Scientist: The target is a DUF2591 domain-containing protein from Candidatus Accumulibacter vicinus: MKIKDLSGEALNYAVCVAEGNGGKLSTEGFVYYLHEGSEFLIFPDYLSWADGGPIIERECITITAYGEASDSPKNPDYWEACIHARDETIVMTGSSPLEAAMKCYVAYKIGDEVEIPEELR

The starting minibinder is: MPTFEEMYEELDDEEKELVNKLKKEVEEKYGKRFELLINAFINSVEYFKWAKKNGIDSDLIKRQLDRSAELIIKYLPEFEELVEEIVEKLNQ

Co-folded model of the target and the binder:
């Protein structure tokens, strides 16, 4: 599945894989992992500031709001995120700062495509 | 690190009653459909209590407690009051 087409729990899954936590899916359809191989089960939500914010800070992800009315609109049409990696700049867009940033991170860590469980499509 | 069984035994009697009630009532209404979510919430309750007793301030444990509670309330809204009661007891 193309990274640009990811949203919701599919994107959350892809970020969980990119973080090196693997990709487990509960019977309820929630992404989870076992913390450091222990029995402590974590339900991440990388589309929240609590889980996504640390990734943005750690990876130095640039986030920009875009709109037809101005370069920095109060009600933007979309968000852009980018990572400057060695010899390339990785750019993704999304409907929120977190969506754009997490797509950008997944593209940086995994590439242009990721395997997504059928249940999350 | 103690096991979750050992951490459960360190809950007070009221906390034990509340988590057992939640698990029983969800199982009665939904069977095993939400078992993983409920067990994850209960484990986070046990771990949070243990961490607090031992002076450990873990953002990961707190975030997991809050997230699992939010998921239960979202998908099982009839259990909101019970979940909130459990979380409130932990913060005492």

Where do they meet?

Colleague: Mainly along a target loop bearing the hydrophobic Phe40, Leu41, Ile42 and Phe43, with Phe30 and the acidic Glu28, Asp45 and Asp51 also in the site. The binder's third and fourth helices supply most contacts. All structures and outcomes here are computed predictions, with nothing measured in a lab.

Scientist: What do Arg33→Glu, Leu36→Ile and Ser44→Ala do to the binder?

Colleague: This mutant outperforms the start in silico and becomes the reference, the design that subsequent changes build on. Residue 36 trades packing against target Tyr32 and Leu41 for a backbone hydrogen bond to target Glu28, while 33 and 44 remain peripheral. No single change can be credited.

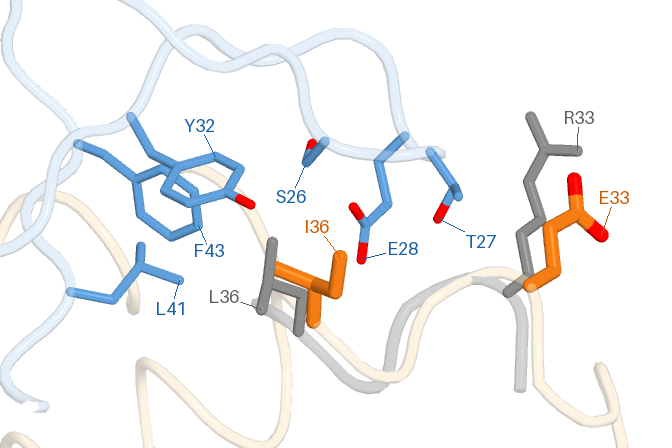
Leu36→Ile and Arg33→Glu near target Ser26, Glu28 and Tyr32, with old side chains gray, new ones orange and target residues blue. In every panel, a dashed line is a polar contact in that particular model; some don't hold up in repeat predictions, and the text doesn't count them.

Scientist: What about Phe34→Tyr, Tyr47→Val and Gln64→Met?

Colleague: It underperforms heavily in silico. All three positions keep their packing partners, but Gln64, on the fourth helix, hydrogen-bonds to the backbone of target Leu41 and Phe43. Methionine lacks the amide for that, a plausible cause.

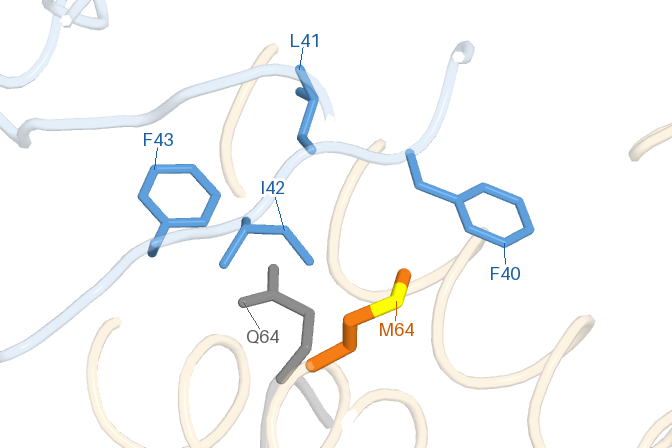
Gln64→Met beside target Phe40 through Phe43.

Scientist: And Asn39→Asp with Leu60→Phe?

Colleague: The pair underperforms by a wide margin. Phe60 keeps leucine's contacts with target His35 and Ile42 and adds target Phe40, while residue 39 has no stable partner either way. Backbone bonds to target Glu28 disappear, but the contacts offer no clear explanation.

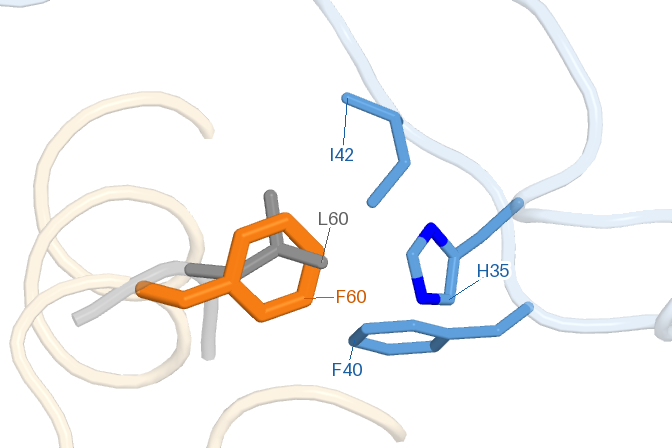
Leu60→Phe among target His35, Phe40 and Ile42.

Scientist: How does Gln64→Met fare with Arg67→Leu?

Colleague: It underperforms severely, and the binder cannot be placed reliably. In the reference, Arg67 lies against target Phe43 and forms a salt bridge with target Asp45. Removing both its charge and Gln64's amide probably strips out the polar anchors.

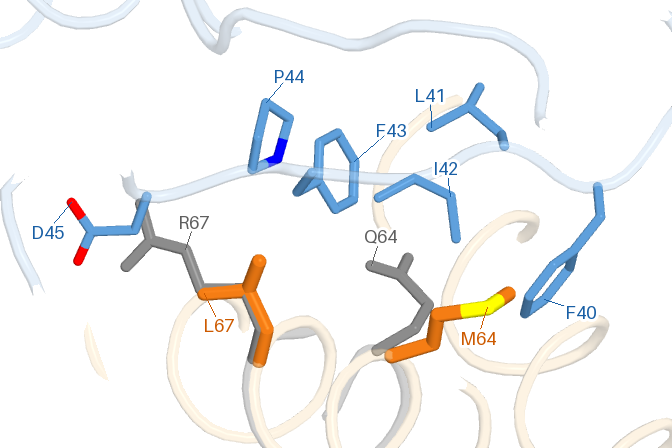
Arg67→Leu and Gln64→Met overlaid on the earlier pose, near target Phe40 through Asp45.

Scientist: What happens with Ala44→Val and Leu60→Val?

Colleague: In silico, the mutant greatly underperforms. Val44 gains packing against target Phe40, but the shorter Val60 only grazes target His35 and Ile42. Lost reach at 60 or added bulk at 44 could be responsible.

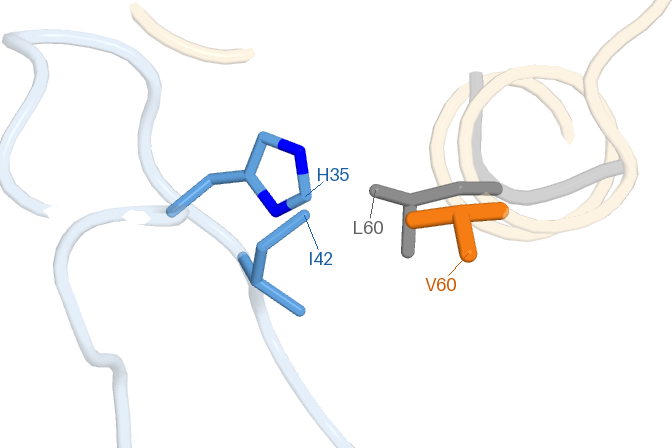
Leu60→Val beside target His35 and Ile42.

Scientist: Take Phe4→Leu, Glu35→Asp and Arg63→Leu.

Colleague: Together they underperform sharply, leaving the binder's position uncertain. In the reference, Phe4 on the first helix rests against target Glu39 and Phe40, and Glu35 skims target Glu28. Arg63 pairs with target Asp51, a salt bridge leucine cannot make.

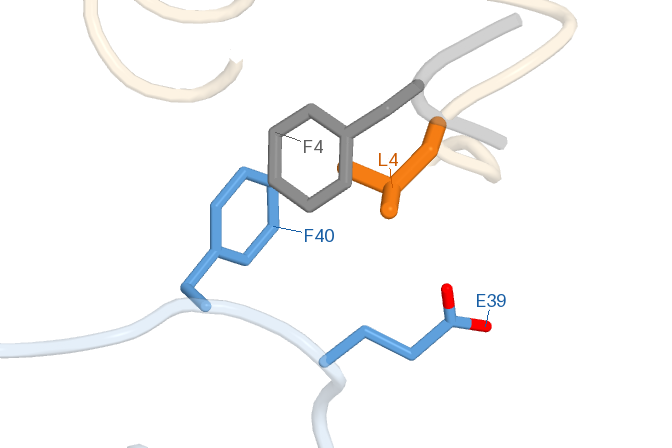
Phe4→Leu beside target Glu39 and Phe40.

Scientist: What of Leu37→Asp with Leu71→Val?

Colleague: That underperforms badly, with no dependable arrangement of the complex. Both leucines cover target Phe43, and Leu71 also meets target Phe30. Valine shortens that cover, while aspartate would put a negative charge beside an aromatic ring and the target's Glu28.

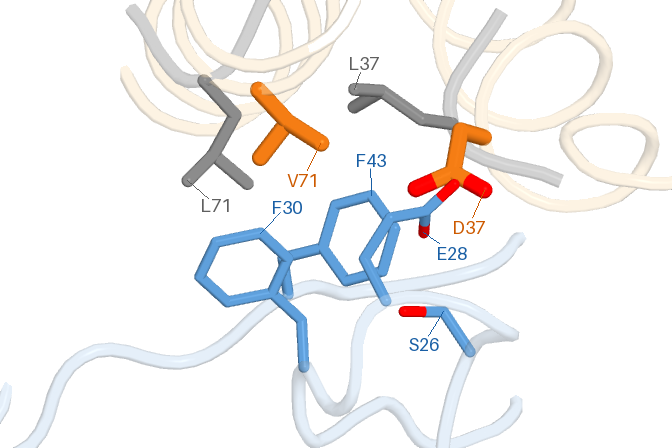
Leu37→Asp and Leu71→Val near target Glu28, Phe30 and Phe43.

Scientist: And Phe34→Ser with Arg67→Glu?

Colleague: This mutant underperforms by far, and its docking is unresolved. Serine removes the ring that lies against target Glu28. Glu67 would face target Asp45 with a like charge, probably turning attraction into repulsion.

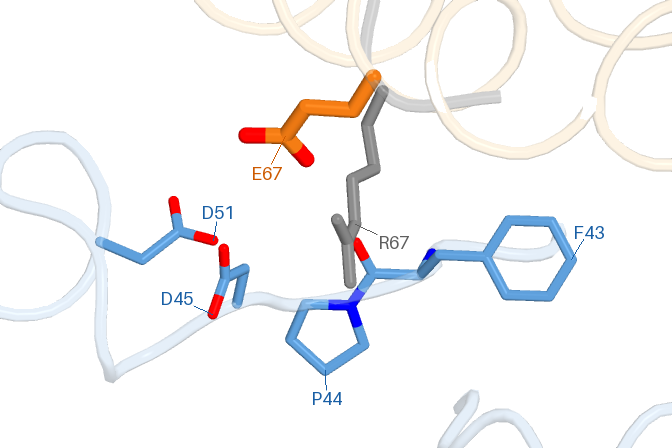
Arg67→Glu overlaid on the earlier pose, near target Phe43, Asp45 and Asp51.

Scientist: How about Asn43→Gln, Asp66→Phe and Ser68→Thr?

Colleague: It roughly matches the reference, which stays. The longer Gln43 reaches the backbone of target Glu39 and Leu41 with hydrogen bonds, and Phe66 finds no lasting partner. Thr68 loosens contact with target Phe43 and the backbone bonds to target Glu28 go, so gains and losses may cancel.

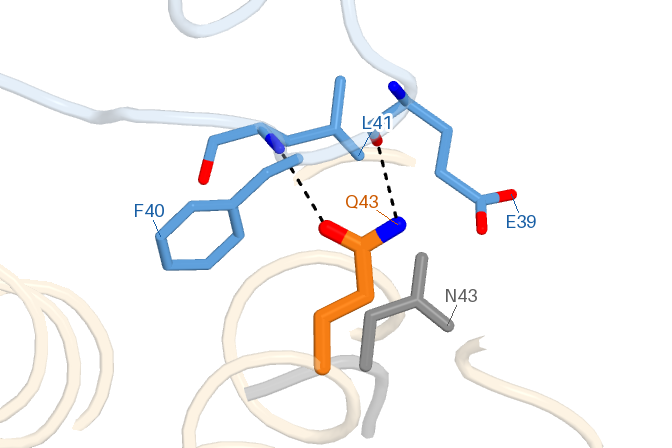
Asn43→Gln beside target Glu39, Phe40 and Leu41.

Scientist: Suppose Asn43→Gln comes with Leu60→Phe and Tyr75→Asn.

Colleague: The result is about level in silico, and nothing is kept. Gln43 makes the same bonds, Phe60 again adds target Phe40, and Asn75 still meets target Phe30. So Phe60 is tolerable here: either Gln43 compensates, or Asn39→Asp drives the earlier drop.

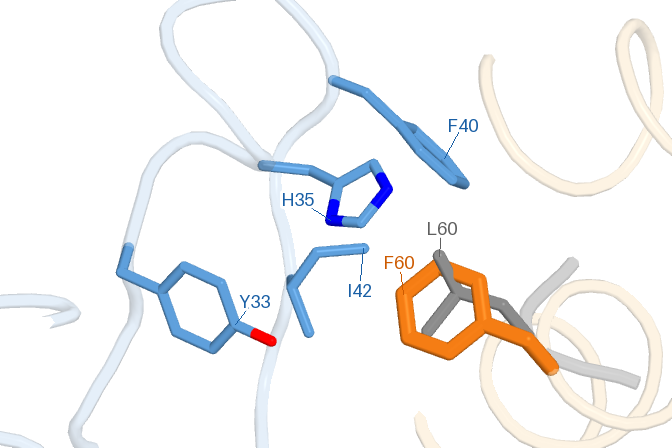
Leu60→Phe with target Tyr33, His35, Phe40 and Ile42.

Scientist: What about Ser68→Thr with Glu81→Asp?

Colleague: It underperforms steeply. Residue 81, on the fifth helix, has no steady contact, while Thr68 again slips from target Phe43 and bonds to target Glu28 vanish. Threonine's extra methyl may fit poorly, this time without Gln43 to offset it.

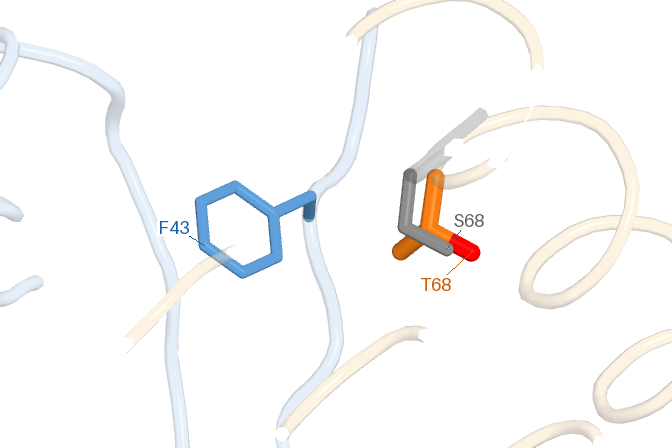
Ser68→Thr beside target Phe43.

Scientist: And Ile36→Arg with Gln64→Leu?

Colleague: The pair strongly underperforms, yielding no trustworthy placement. Leucine cannot reproduce Gln64's bonds to the target backbone, and arginine brings a long, charged chain where isoleucine sits against target Ser26.

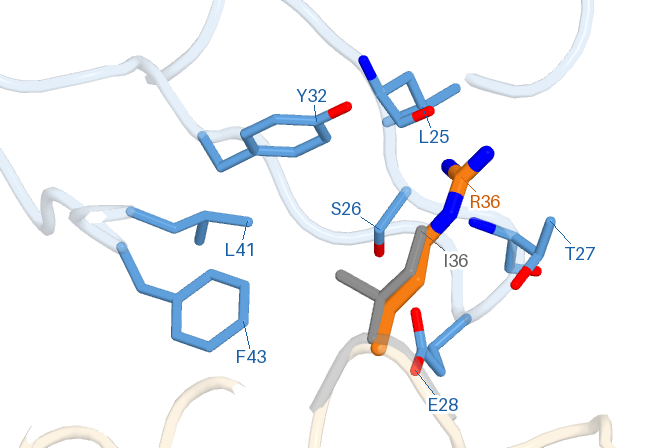
Ile36→Arg overlaid on the earlier pose, near target Ser26, Glu28 and Tyr32.

Scientist: What do Glu33→Val, Leu60→Gln and Gln64→Leu give?

Colleague: A mutant that underperforms drastically, with its pose in doubt. Glu33 only brushes target Thr27 and Glu28, so suspicion falls on the others: position 60 turns polar beside target Ile42, and 64 again loses its amide.

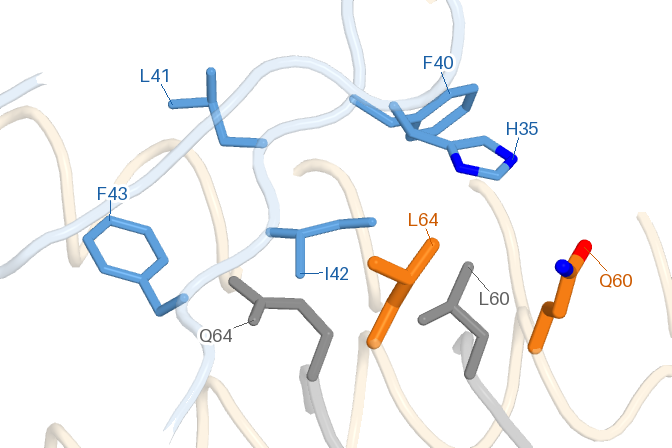
Gln64→Leu and Leu60→Gln near target His35 and Phe40 through Phe43.

Scientist: Consider Leu37→Asn with Ile61→Asn.

Colleague: It underperforms greatly in silico, and no reliable complex emerges. In the reference, Leu37 presses against target Glu28 and Phe43, and Ile61 lightly touches target Phe40. Even uncharged polar groups seem ill suited beside those rings.

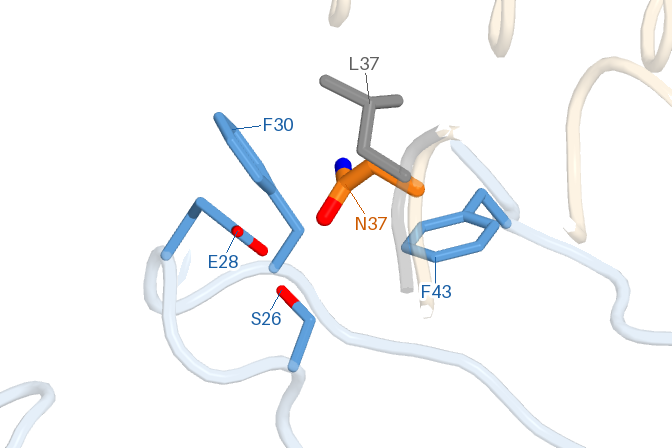
Leu37→Asn near target Glu28, Phe30 and Phe43.

Scientist: And Ala40→Gly with Glu81→Asp?

Colleague: This one outperforms in silico, and both changes enter the reference. Without its methyl, binder residue 40 eases off target Phe43. Ile36 now packs against target Tyr32 and Phe43, and Leu37 against target Phe30, although both lose their backbone bonds to target Glu28. Glycine may let the third helix settle onto the aromatic patch, but Asp81, despite lacking contacts, cannot be ruled out.

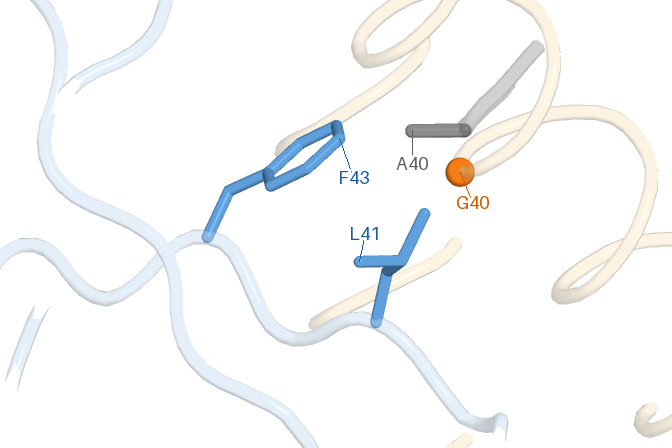
Ala40→Gly beside target Leu41 and Phe43.

Scientist: What about Phe4→Leu with Phe34→Val?

Colleague: It performs on a par with the new reference and is not adopted. Leu4 keeps target Glu39 but loses target Phe40, and Val34 still meets target Glu28. Neither binder ring seems essential, which points toward Arg63→Leu in the earlier Phe4→Leu mutant, without isolating it.

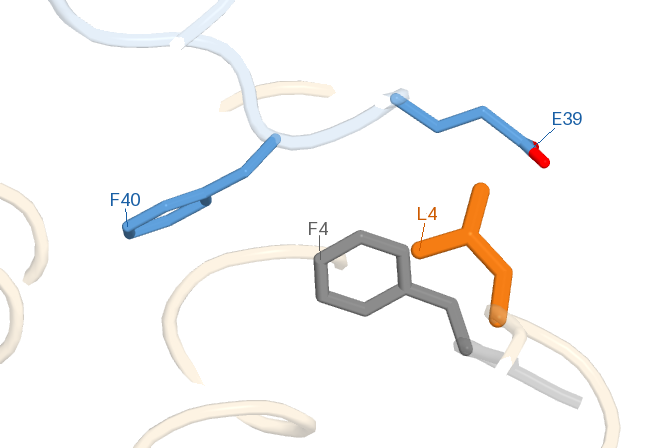
Phe4→Leu next to target Glu39 and Phe40.

Scientist: How do Leu37→Asn and Gln64→Trp fare?

Colleague: They underperform severely, with no credible docking. Asparagine replaces the hydrophobic cover on target Phe30 and Phe43, and tryptophan is probably too bulky where glutamine bonds to the target backbone.

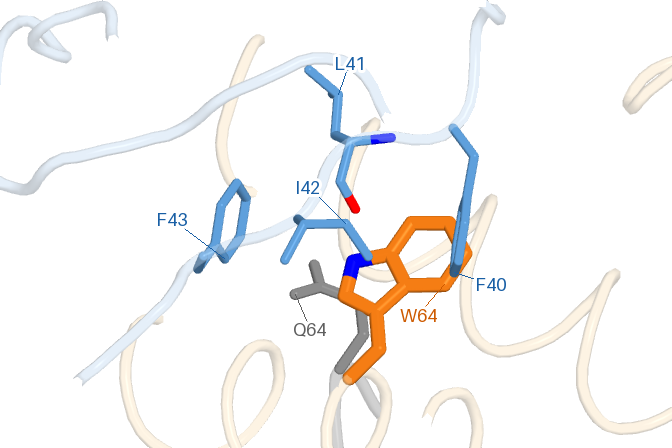
Gln64→Trp overlaid on the earlier pose, beside target Phe40 through Phe43.

Scientist: And Glu33→His, Gln64→Val and Tyr75→His?

Colleague: The mutant underperforms, though less dramatically. Val64 still touches target Phe40 and Ile42 but loses the hydrogen bonds, echoing methionine there. His33 stays marginal, and residue 75 gives up packing against target Glu28 for a faint touch on target Phe30.

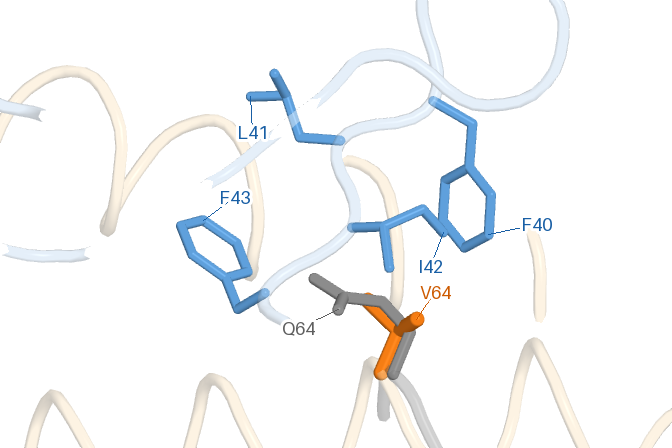
Gln64→Val beside target Phe40 through Phe43.

Scientist: What happens with Ala44→Glu and Leu60→Ser?

Colleague: In silico it underperforms heavily, and the binder's placement is unclear. Serine is probably too small and polar to cover target His35 and Ile42, while glutamate would bring a charge near target Phe40.

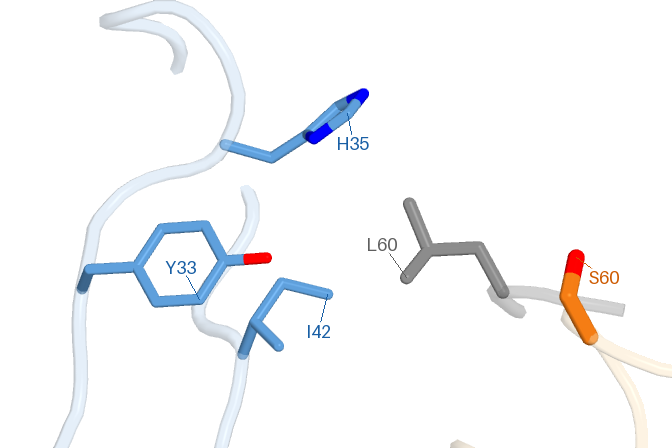
Leu60→Ser overlaid on the earlier pose, near target Tyr33, His35 and Ile42.

Scientist: Which design comes out best overall?

Colleague: The one carrying Arg33→Glu, Leu36→Ile, Ala40→Gly, Ser44→Ala and Glu81→Asp. It far outperforms the start in silico, with a confidently predicted interface: MPTFEEMYEELDDEEKELVNKLKKEVEEKYGKEFEILINGFINAVEYFKWAKKNGIDSDLIKRQLDRSAELIIKYLPEFEDLVEEIVEKLNQ

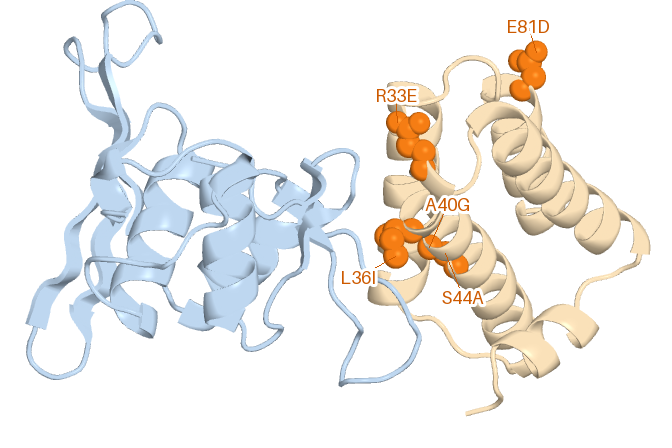
The whole complex, with the target pale blue, the binder pale orange and side chains that differ from the start as orange spheres.

Scientist: So what does this target want from a binder?

Colleague: The predictions favor glutamine at binder position 64, bonded to the backbone of target Leu41 and Phe43, and arginines at 63 and 67 facing target Asp51 and Asp45. They favor leucines at 37 and 71 over target Phe30 and Phe43, isoleucine at 36 against target Tyr32, and a sizeable hydrophobic residue at 60. Small residues appear to suit 40, 44 and 68, while 4, 34 and 75 look more forgiving.

The changes come in groups, so each preference is an inference. Still, the predictions argue against replacing Gln64, neutralizing or reversing those arginines, making 37 or 60 polar, and shortening the leucines.